# Tuning a minibinder against a Nocardioides NIPSNAP family protein

The starting design is an 80-residue minibinder that sits across a helix and neighboring strands of its target, a NIPSNAP family protein from Nocardioides sp. HM61.

Target sequence (possibly a single domain): MITCVIDYTIDPAKTADFERFAAEWIRLVNEHGGQHHGYFLPAEGASDRALALFTFPSLARYEEFRALFGEHPEFIAADRIRDESGCVVRYERTFMRPVFAGDSPTA

Starting design: SPPSLMALSDEAAERLVALLRRRYGAGNPEVQRYARAFRRHGREGVILQLFQQAGTINTAARERDAYRRARELVREALAQ

This is the structural model for those sequences.
Amino acid sequence: MITCVIDYTIDPAKTADFERFAAEWIRLVNEHGGQHHGYFLPAEGASDRALALFTFPSLARYEEFRALFGEHPEFIAADRIRDESGCVVRYERTFMRPVFAGDSPTA
Amino acid sequence: SPPSLMALSDEAAERLVALLRRRYGAGNPEVQRYARAFRRHGREGVILQLFQQAGTINTAARERDAYRRARELVREALAQ
């Protein structure tokens, strides 16, 4: 199990576009072997920070998903939302080992 | 086409770090991150660093290009 964490800086004037972008990526992750845990947008605090978290069973499964970026039409269309609107100013991707309630990595 | 990142063995991962050290210098912060990742987790640590490097790019085109460059680096390491 490997969790991808994406820390976004977004344009606060373009949150509607960011929400459309997020909805597409939630679907794409879930359809292509992952489990998306959600996008988290500002409610109180900094108006320009958001998070997305999703988990794959292995690095090999993550790579299969990663290979579709810029190749698969639905992935291109989802990224076009971000690129055309400018709703994402920048992002950073990191990887973490998940610990879920009641889960055992070997069970 | 370039190989999967999963093709990286522990031996090739070590060569990849050495290649980066030669190319960019041991004092380069990115090289140091790869070296630490290899020391801690072997090939898996290096593979994670290769995906993390791709993730620091802030456009779709750069994201695609970063993954291609990562696979090219793996190909180069495997050839040594």

The binder's Met6, Ile47, Leu48 and Phe51 gather around target Leu59. Binder Glu63 forms salt bridges with target Arg66 and Arg93, while the target's own Glu63 hydrogen-bonds to binder Ser4, Leu5 and Tyr67.

Every structure and effect here comes from computer prediction, with nothing measured in a lab. All mutations are in the binder, and each variant is built on and compared with the current lead, initially the starting design.

## Variant 1: asparagine 58 to methionine

What does a flexible, nonpolar side chain do in this loop?

Result: Predicted binding is essentially unchanged. Asn58 only grazes the target, whereas methionine rests against target Arg82, Val88 and Tyr91 and makes a backbone hydrogen bond to Arg82. The added contact brings no clear benefit, and the starting design stays.

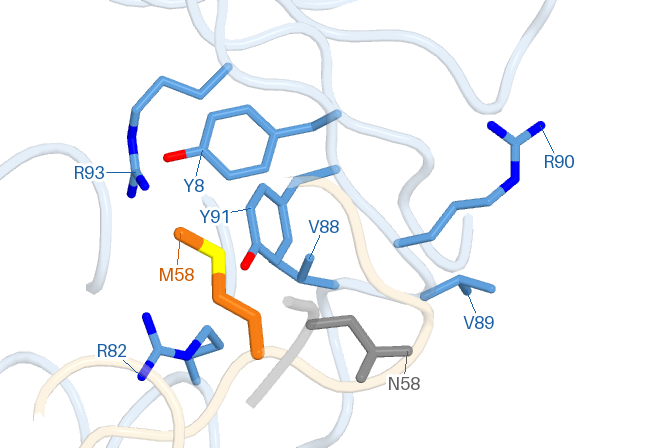
Asparagine 58 to methionine near target Arg82, Val88 and Tyr91, with the old side chain gray, the new one orange and target residues blue. Dashes in these pictures mark polar contacts in a single prediction; the text counts only contacts that most of the models share.

## Variant 2: serine 4 to glycine, tyrosine 67 to lysine

How do these mutations in the first loop and helix 4 fare?

Result: The variant is predicted to bind far more weakly, with no reliable placement on the target. Both original residues hydrogen-bond to target Glu63, and Tyr67 also lies against target Arg66 and Ala67. Losing both hydroxyls and the ring may explain the drop, though neither mutation is isolated.

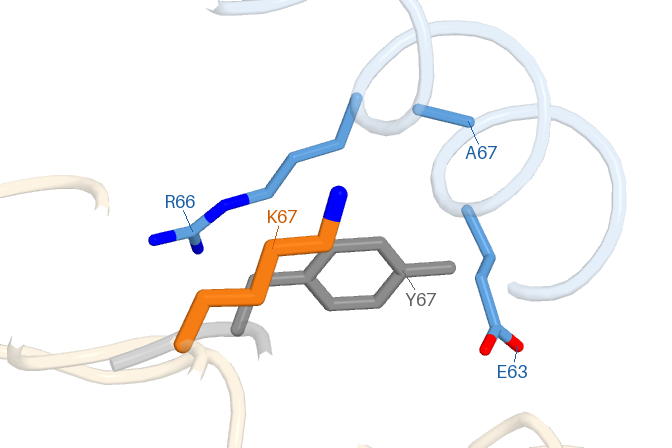
Tyrosine 67 to lysine, with target Glu63, Arg66 and Ala67.

## Variant 3: phenylalanine 51 to leucine, glutamine 53 to tyrosine

What if helix 3 gives up a ring and the following strand acquires one?

Result: The pair is predicted to boost binding and becomes the current lead. Leu51 keeps target Tyr62 and Phe95, drops the other contacts of Phe51, and adds a backbone hydrogen bond to target Arg93. Gln53 has no lasting contact, but Tyr53 lies against target Tyr91 and Arg93 and pairs backbones with Arg93. Its flat ring plausibly suits these aromatic and cationic neighbors, though this comparison cannot divide the credit.

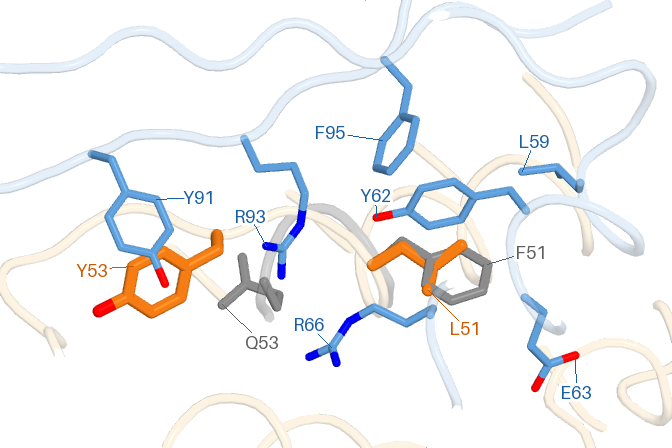
Phenylalanine 51 to leucine and glutamine 53 to tyrosine, with target Tyr62, Tyr91, Arg93 and Phe95.

## Variant 4: methionine 6 to tyrosine, alanine 60 to serine

What follows from hydroxyl-bearing residues in the first loop and helix 4?

Result: This is expected to be a much weaker binder, and its position is uncertain. In the current lead, Met6 touches target Leu59, Ala60 and Glu63, while binder Ala60 meets target Asp79 and Asp83. A rigid tyrosine may fit poorly where methionine can bend, but serine could also be responsible.

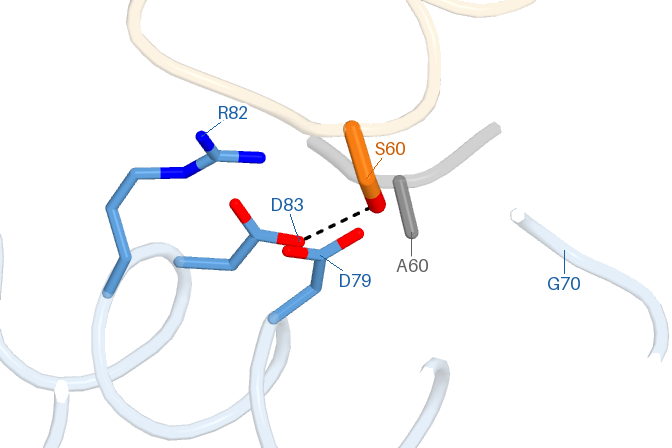
Alanine 60 to serine, with target Asp79, Arg82 and Asp83.

## Variant 5: leucine 51 to isoleucine, glutamate 63 to aspartate

How do two conservative mutations in helices 3 and 4 compare?

Result: Together they are computed to be strongly unfavorable. Ile51 reproduces the contacts of leucine. Asp63 keeps the salt bridges but no longer nestles against target Arg66 and Phe69, and binder Gly55 loses its backbone pairing with target Tyr91. Small shape changes may thus unsettle the wider interface.

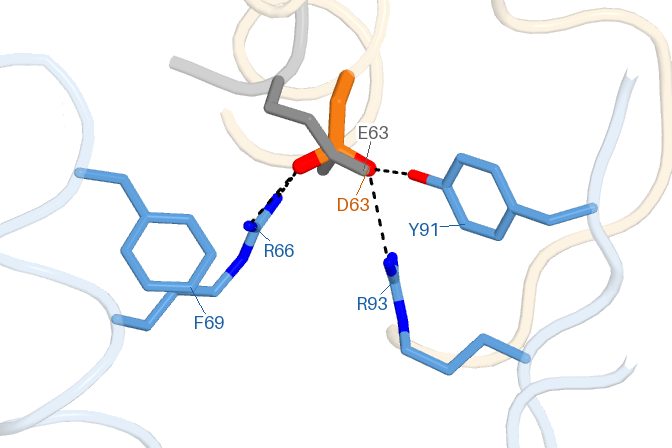
Glutamate 63 to aspartate, with target Arg66, Phe69, Tyr91 and Arg93.

## Variant 6: asparagine 58 to arginine

What does a positive charge do at this loop position?

Result: The variant is predicted to bind more tightly and takes over as the current lead. Where asparagine only brushes the target, Arg58 makes a backbone hydrogen bond to target Arg82, and binder Ala60 shifts onto target Ile76. The contacts do not explain the gain well: methionine makes that bond too, and arginine brings its charge close to target Arg66 and Arg93.

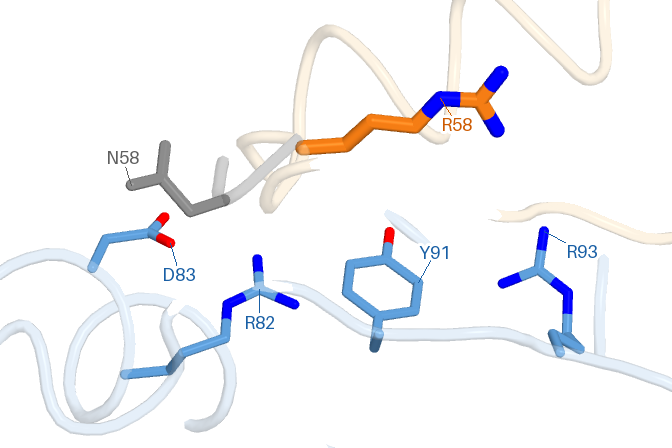
Asparagine 58 to arginine, with target Arg82, Asp83, Tyr91 and Arg93.

## Variant 7: glutamine 52 to serine, isoleucine 57 to proline

What happens when the loops on both sides of the binder's strand change?

Result: This is expected to be a stronger binder, so both mutations join the current lead. Ser52 largely gives up glutamine's contact with target Phe95, and Pro57 keeps target Arg82 and Val88 but leaves Tyr91. Binder Leu48, Leu51 and Tyr53 gain contacts with target Ile2, Arg66 and Arg93, respectively, while binder Glu63 loses its Arg93 salt bridge. Proline may stiffen the loop usefully, but either mutation could account for the gain.

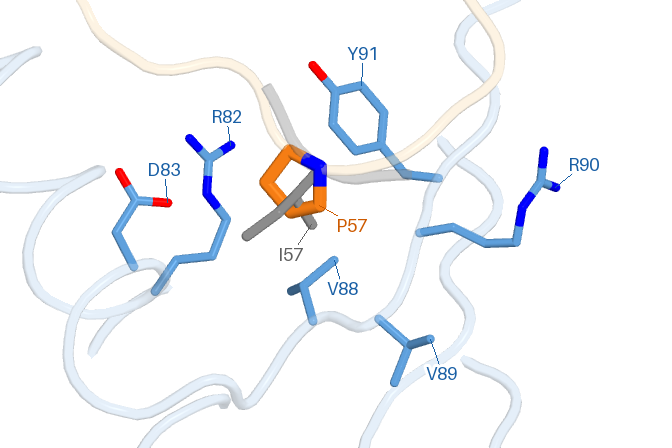
Isoleucine 57 to proline, with target Arg82, Val88 and Tyr91.

## Variant 8: glutamate 63 to leucine, arginine 71 to glutamate

What if helix 4 carries its negative charge two turns farther along?

Result: The pair is predicted to diminish binding sharply. Binder Glu63 bonds to target Arg66 and Tyr91, whereas Arg71 hardly reaches the target. Neither replacement holds a steady contact, and binder Arg58 loses its bond to target Arg82. Removing the carboxylate at 63 is the likelier cause, though unproven.

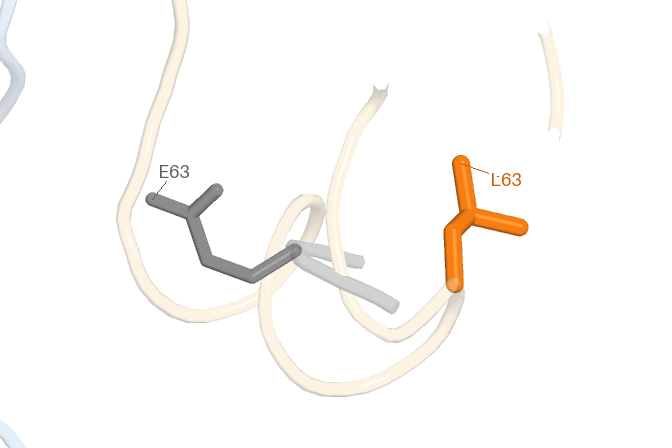
Glutamate 63 to leucine, with the previous binder overlaid on the new pose.

## Variant 9: tyrosine 53 to phenylalanine

What is the effect of removing this strand residue's hydroxyl?

Result: The variant is predicted to bind about equally well, and Tyr53 stays. Phenylalanine preserves the contacts with target Tyr91 and Arg93, including the backbone pairing, so the hydroxyl appears dispensable.

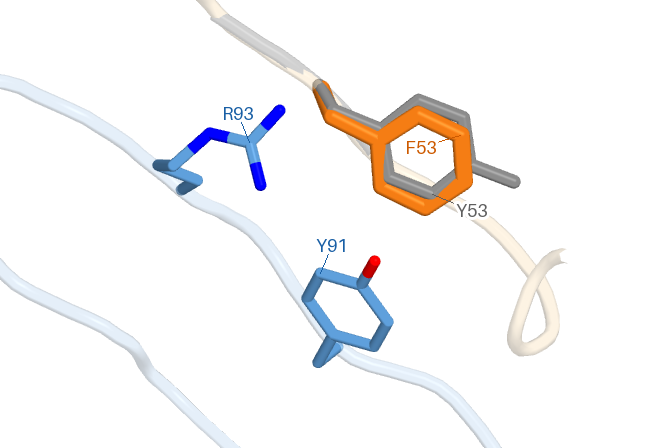
Tyrosine 53 to phenylalanine, with target Tyr91 and Arg93.

## Variant 10: leucine 51 to phenylalanine, tyrosine 53 to leucine

What if the ring sits in helix 3 and the leucine in the strand?

Result: The swap is predicted to bind much worse. Phe51 adds target Leu59 and Glu63 to its contacts, but Leu53 stops leaning on target Arg93, and binder Ile47 leaves target Leu59. The bulk at 51 may displace its neighbors, although both mutations could contribute.

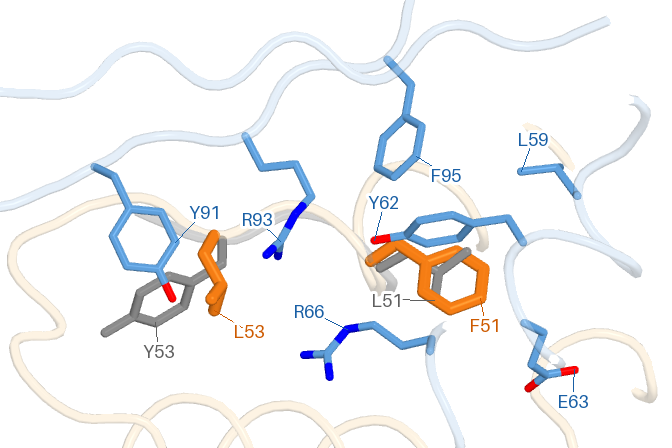
Leucine 51 to phenylalanine and tyrosine 53 to leucine, with target Leu59, Tyr62, Tyr91, Arg93 and Phe95.

## Variant 11: tyrosine 53 to leucine

How does the strand's leucine behave alone?

Result: It is computed to be unfavorable. Leucine still reaches target Tyr91 and Arg93, but binder Ile47, Leu51 and Pro57 each lose a contact. A flat ring probably fits here better than a branched chain. The drop is smaller than in variant 10, suggesting that Phe51 adds its own cost there.

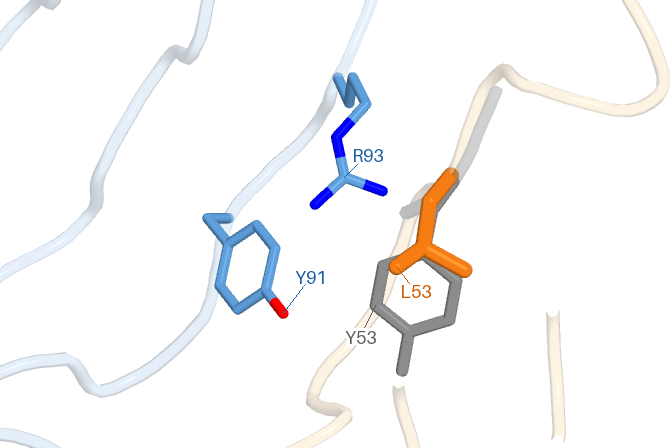
Tyrosine 53 to leucine, with target Tyr91 and Arg93.

## Variant 12: leucine 48 to tryptophan, leucine 51 to glutamate

How does helix 3 respond to a large ring and an acid?

Result: The variant is expected to be a far weaker binder, with no dependable pose. The two leucines cover a largely nonpolar patch that includes target Ile2, Leu59, Tyr62 and Phe95. Tryptophan may crowd it, and glutamate may be costly to bury, but the effects cannot be separated.

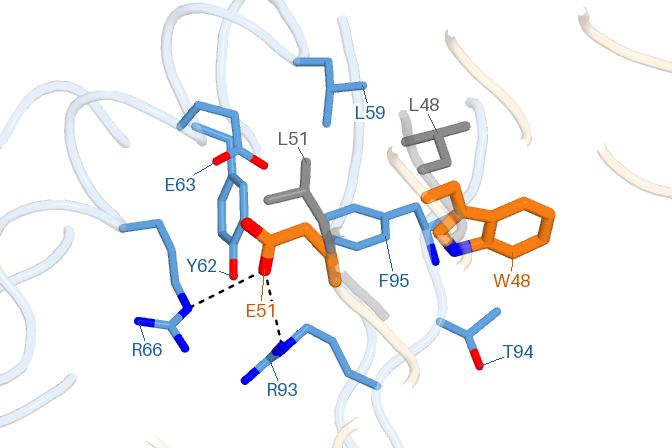
Leucine 48 to tryptophan and leucine 51 to glutamate, with target Leu59, Tyr62 and Phe95.

## Variant 13: leucine 51 to phenylalanine, alanine 54 to glycine

What comes of enlarging a helix 3 side chain while removing one from the strand?

Result: This combination is predicted to bind much more weakly. Phe51 still meets target Tyr62 and Phe95, but Gly54 loses alanine's contact with target Glu92, and binder Tyr53 comes away from target Tyr91 and Arg93. Flexible glycine may loosen the strand, or Phe51 may push it aside.

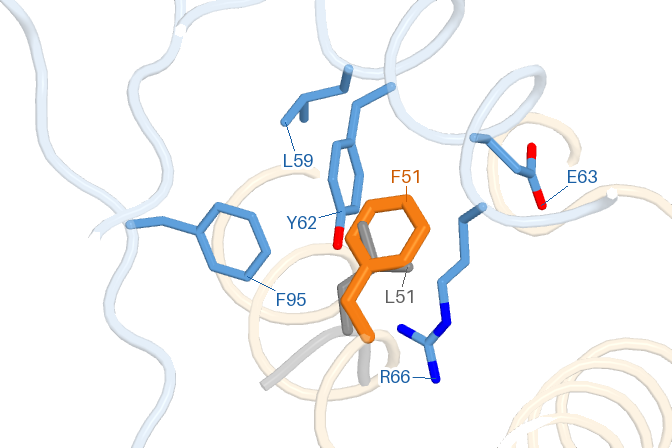
Leucine 51 to phenylalanine, with target Tyr62, Glu63 and Phe95.

## Variant 14: glutamate 63 to aspartate

What does shortening this helix 4 acid do by itself?

Result: The mutation is predicted to diminish binding. Aspartate keeps the bonds to target Arg66 and Tyr91 and even adds a salt bridge to Arg93, yet loses touch with target Phe69. Binder Ala60 also leaves target Gly70. Glutamate's length seems to matter alongside its charge.

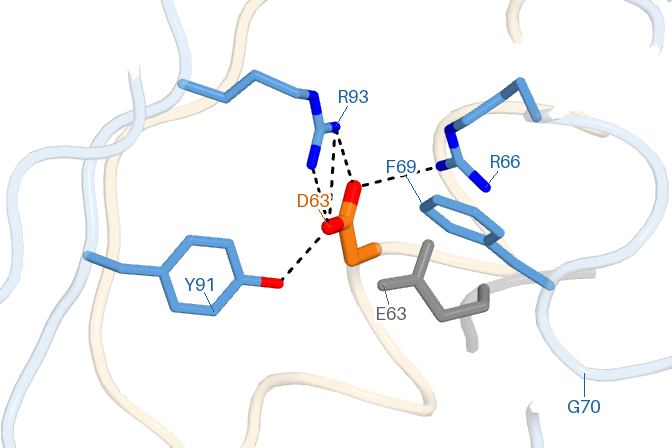
Glutamate 63 to aspartate, with target Arg66, Phe69, Gly70, Tyr91 and Arg93.

## Variant 15: tyrosine 53 to glutamate

How does an acid compare with a ring in the strand?

Result: The variant is predicted to bind worse. Glu53 forms salt bridges with target Arg66 and Arg93 but gives up the ring's packing against Tyr91 and Arg93. Binder Leu51 also loses its hold on both arginines. Charge pairing apparently cannot replace the aromatic surface.

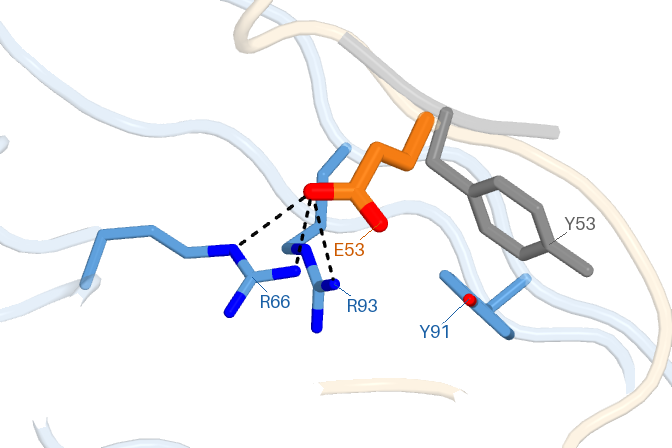
Tyrosine 53 to glutamate, with target Arg66, Tyr91 and Arg93.

## Variant 16: leucine 5 to proline, arginine 58 to aspartate

What do a proline in one loop and a charge reversal in another produce?

Result: They are computed to be highly unfavorable. Proline has no backbone NH, and the hydrogen bond from Leu5 to target Glu63 disappears. Asp58 loses the bond to target Arg82 and only skims target Asp83, which might repel it. Either mutation could drive the loss.

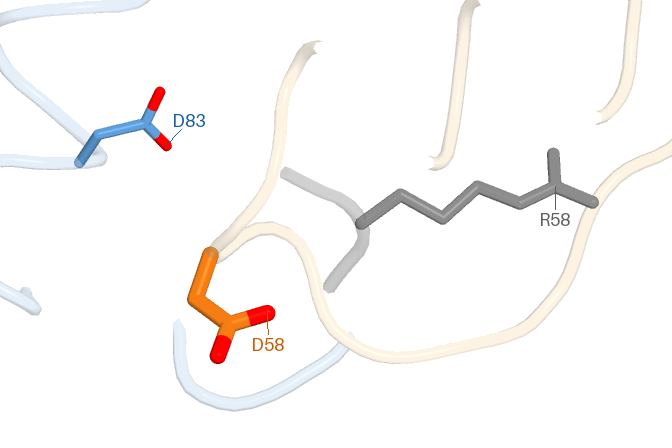
Arginine 58 to aspartate near target Asp83, with the previous binder overlaid on the new pose.

## Variant 17: alanine 54 to valine, tyrosine 67 to alanine

What if a strand residue grows while a helix 4 residue shrinks?

Result: The variant is predicted to bind far worse. Val54 touches target Glu92 just as alanine does. Ala67, however, loses tyrosine's hydrogen bond to target Glu63 and nearly all its packing. That points toward the missing tyrosine, without clearing valine.

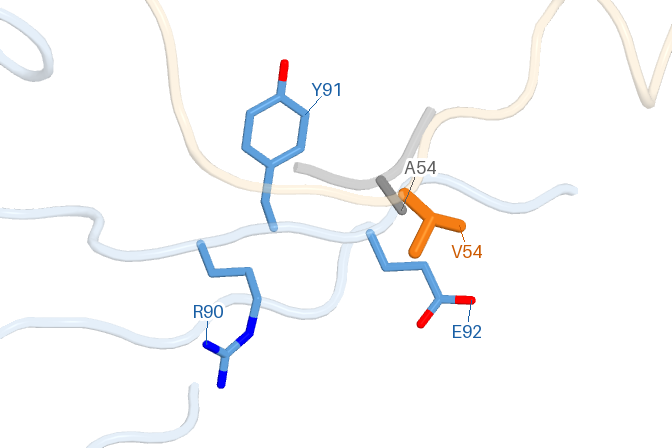
Alanine 54 to valine, with target Arg90, Tyr91 and Glu92.

## Variant 18: alanine 54 to methionine

What does a long, unbranched side chain do in the strand?

Result: The mutation is computed to be roughly neutral, and Ala54 stays. Methionine rests on target Glu92 like alanine, so this position seems to have spare room but no reward for filling it.

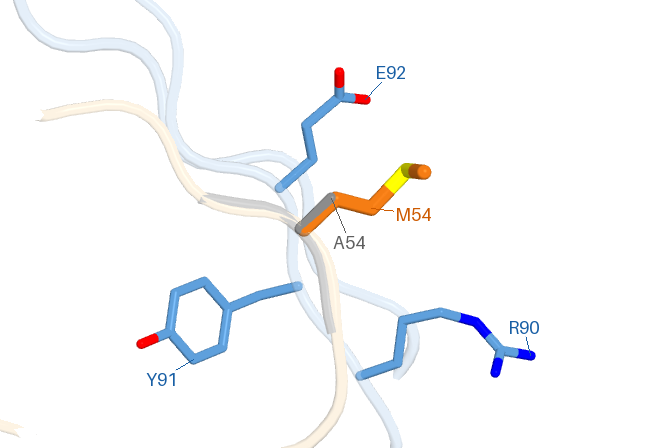
Alanine 54 to methionine, with target Arg90, Tyr91 and Glu92.

## The final design

The best design overall is variant 7, which carries Leu51, Ser52, Tyr53, Pro57 and Arg58. It is predicted to bind far more tightly than the starting design, with a confidently modelled interface.

Final sequence: SPPSLMALSDEAAERLVALLRRRYGAGNPEVQRYARAFRRHGREGVILQLLSYAGTPRTAARERDAYRRARELVREALAQ

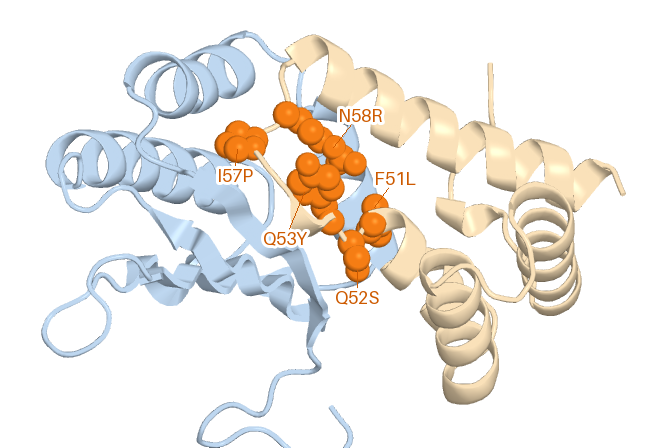
The final complex, with the target pale blue, the binder pale orange and side chains that differ from the start as orange spheres.

## What this target wants from a binder

The predictions favor a short binder strand that pairs with the backbone of target Tyr91 and Arg93, carrying an aromatic ring at position 53. Tyrosine and phenylalanine serve about equally, and leucine and glutamate less well. Position 54 accepts alanine or methionine.

On the nonpolar patch around target Leu59 and Phe95, they favor moderately sized hydrophobic residues: binder Met6, Ile47, Leu48 and Leu51. Binder position 63 suits a full-length glutamate facing target Arg66, Phe69 and Tyr91. Arginine is preferred at 58 for unclear reasons, and Ser52 and Pro57 are supported only as a pair.

The predictions also favor keeping the hydrogen bonds from binder Ser4, Leu5 and Tyr67 to target Glu63. This advice, like that for the nonpolar patch, rests on paired mutations. Avoid disrupting those bonds, adding bulk or charge to the patch, or trading close packing for extra salt bridges.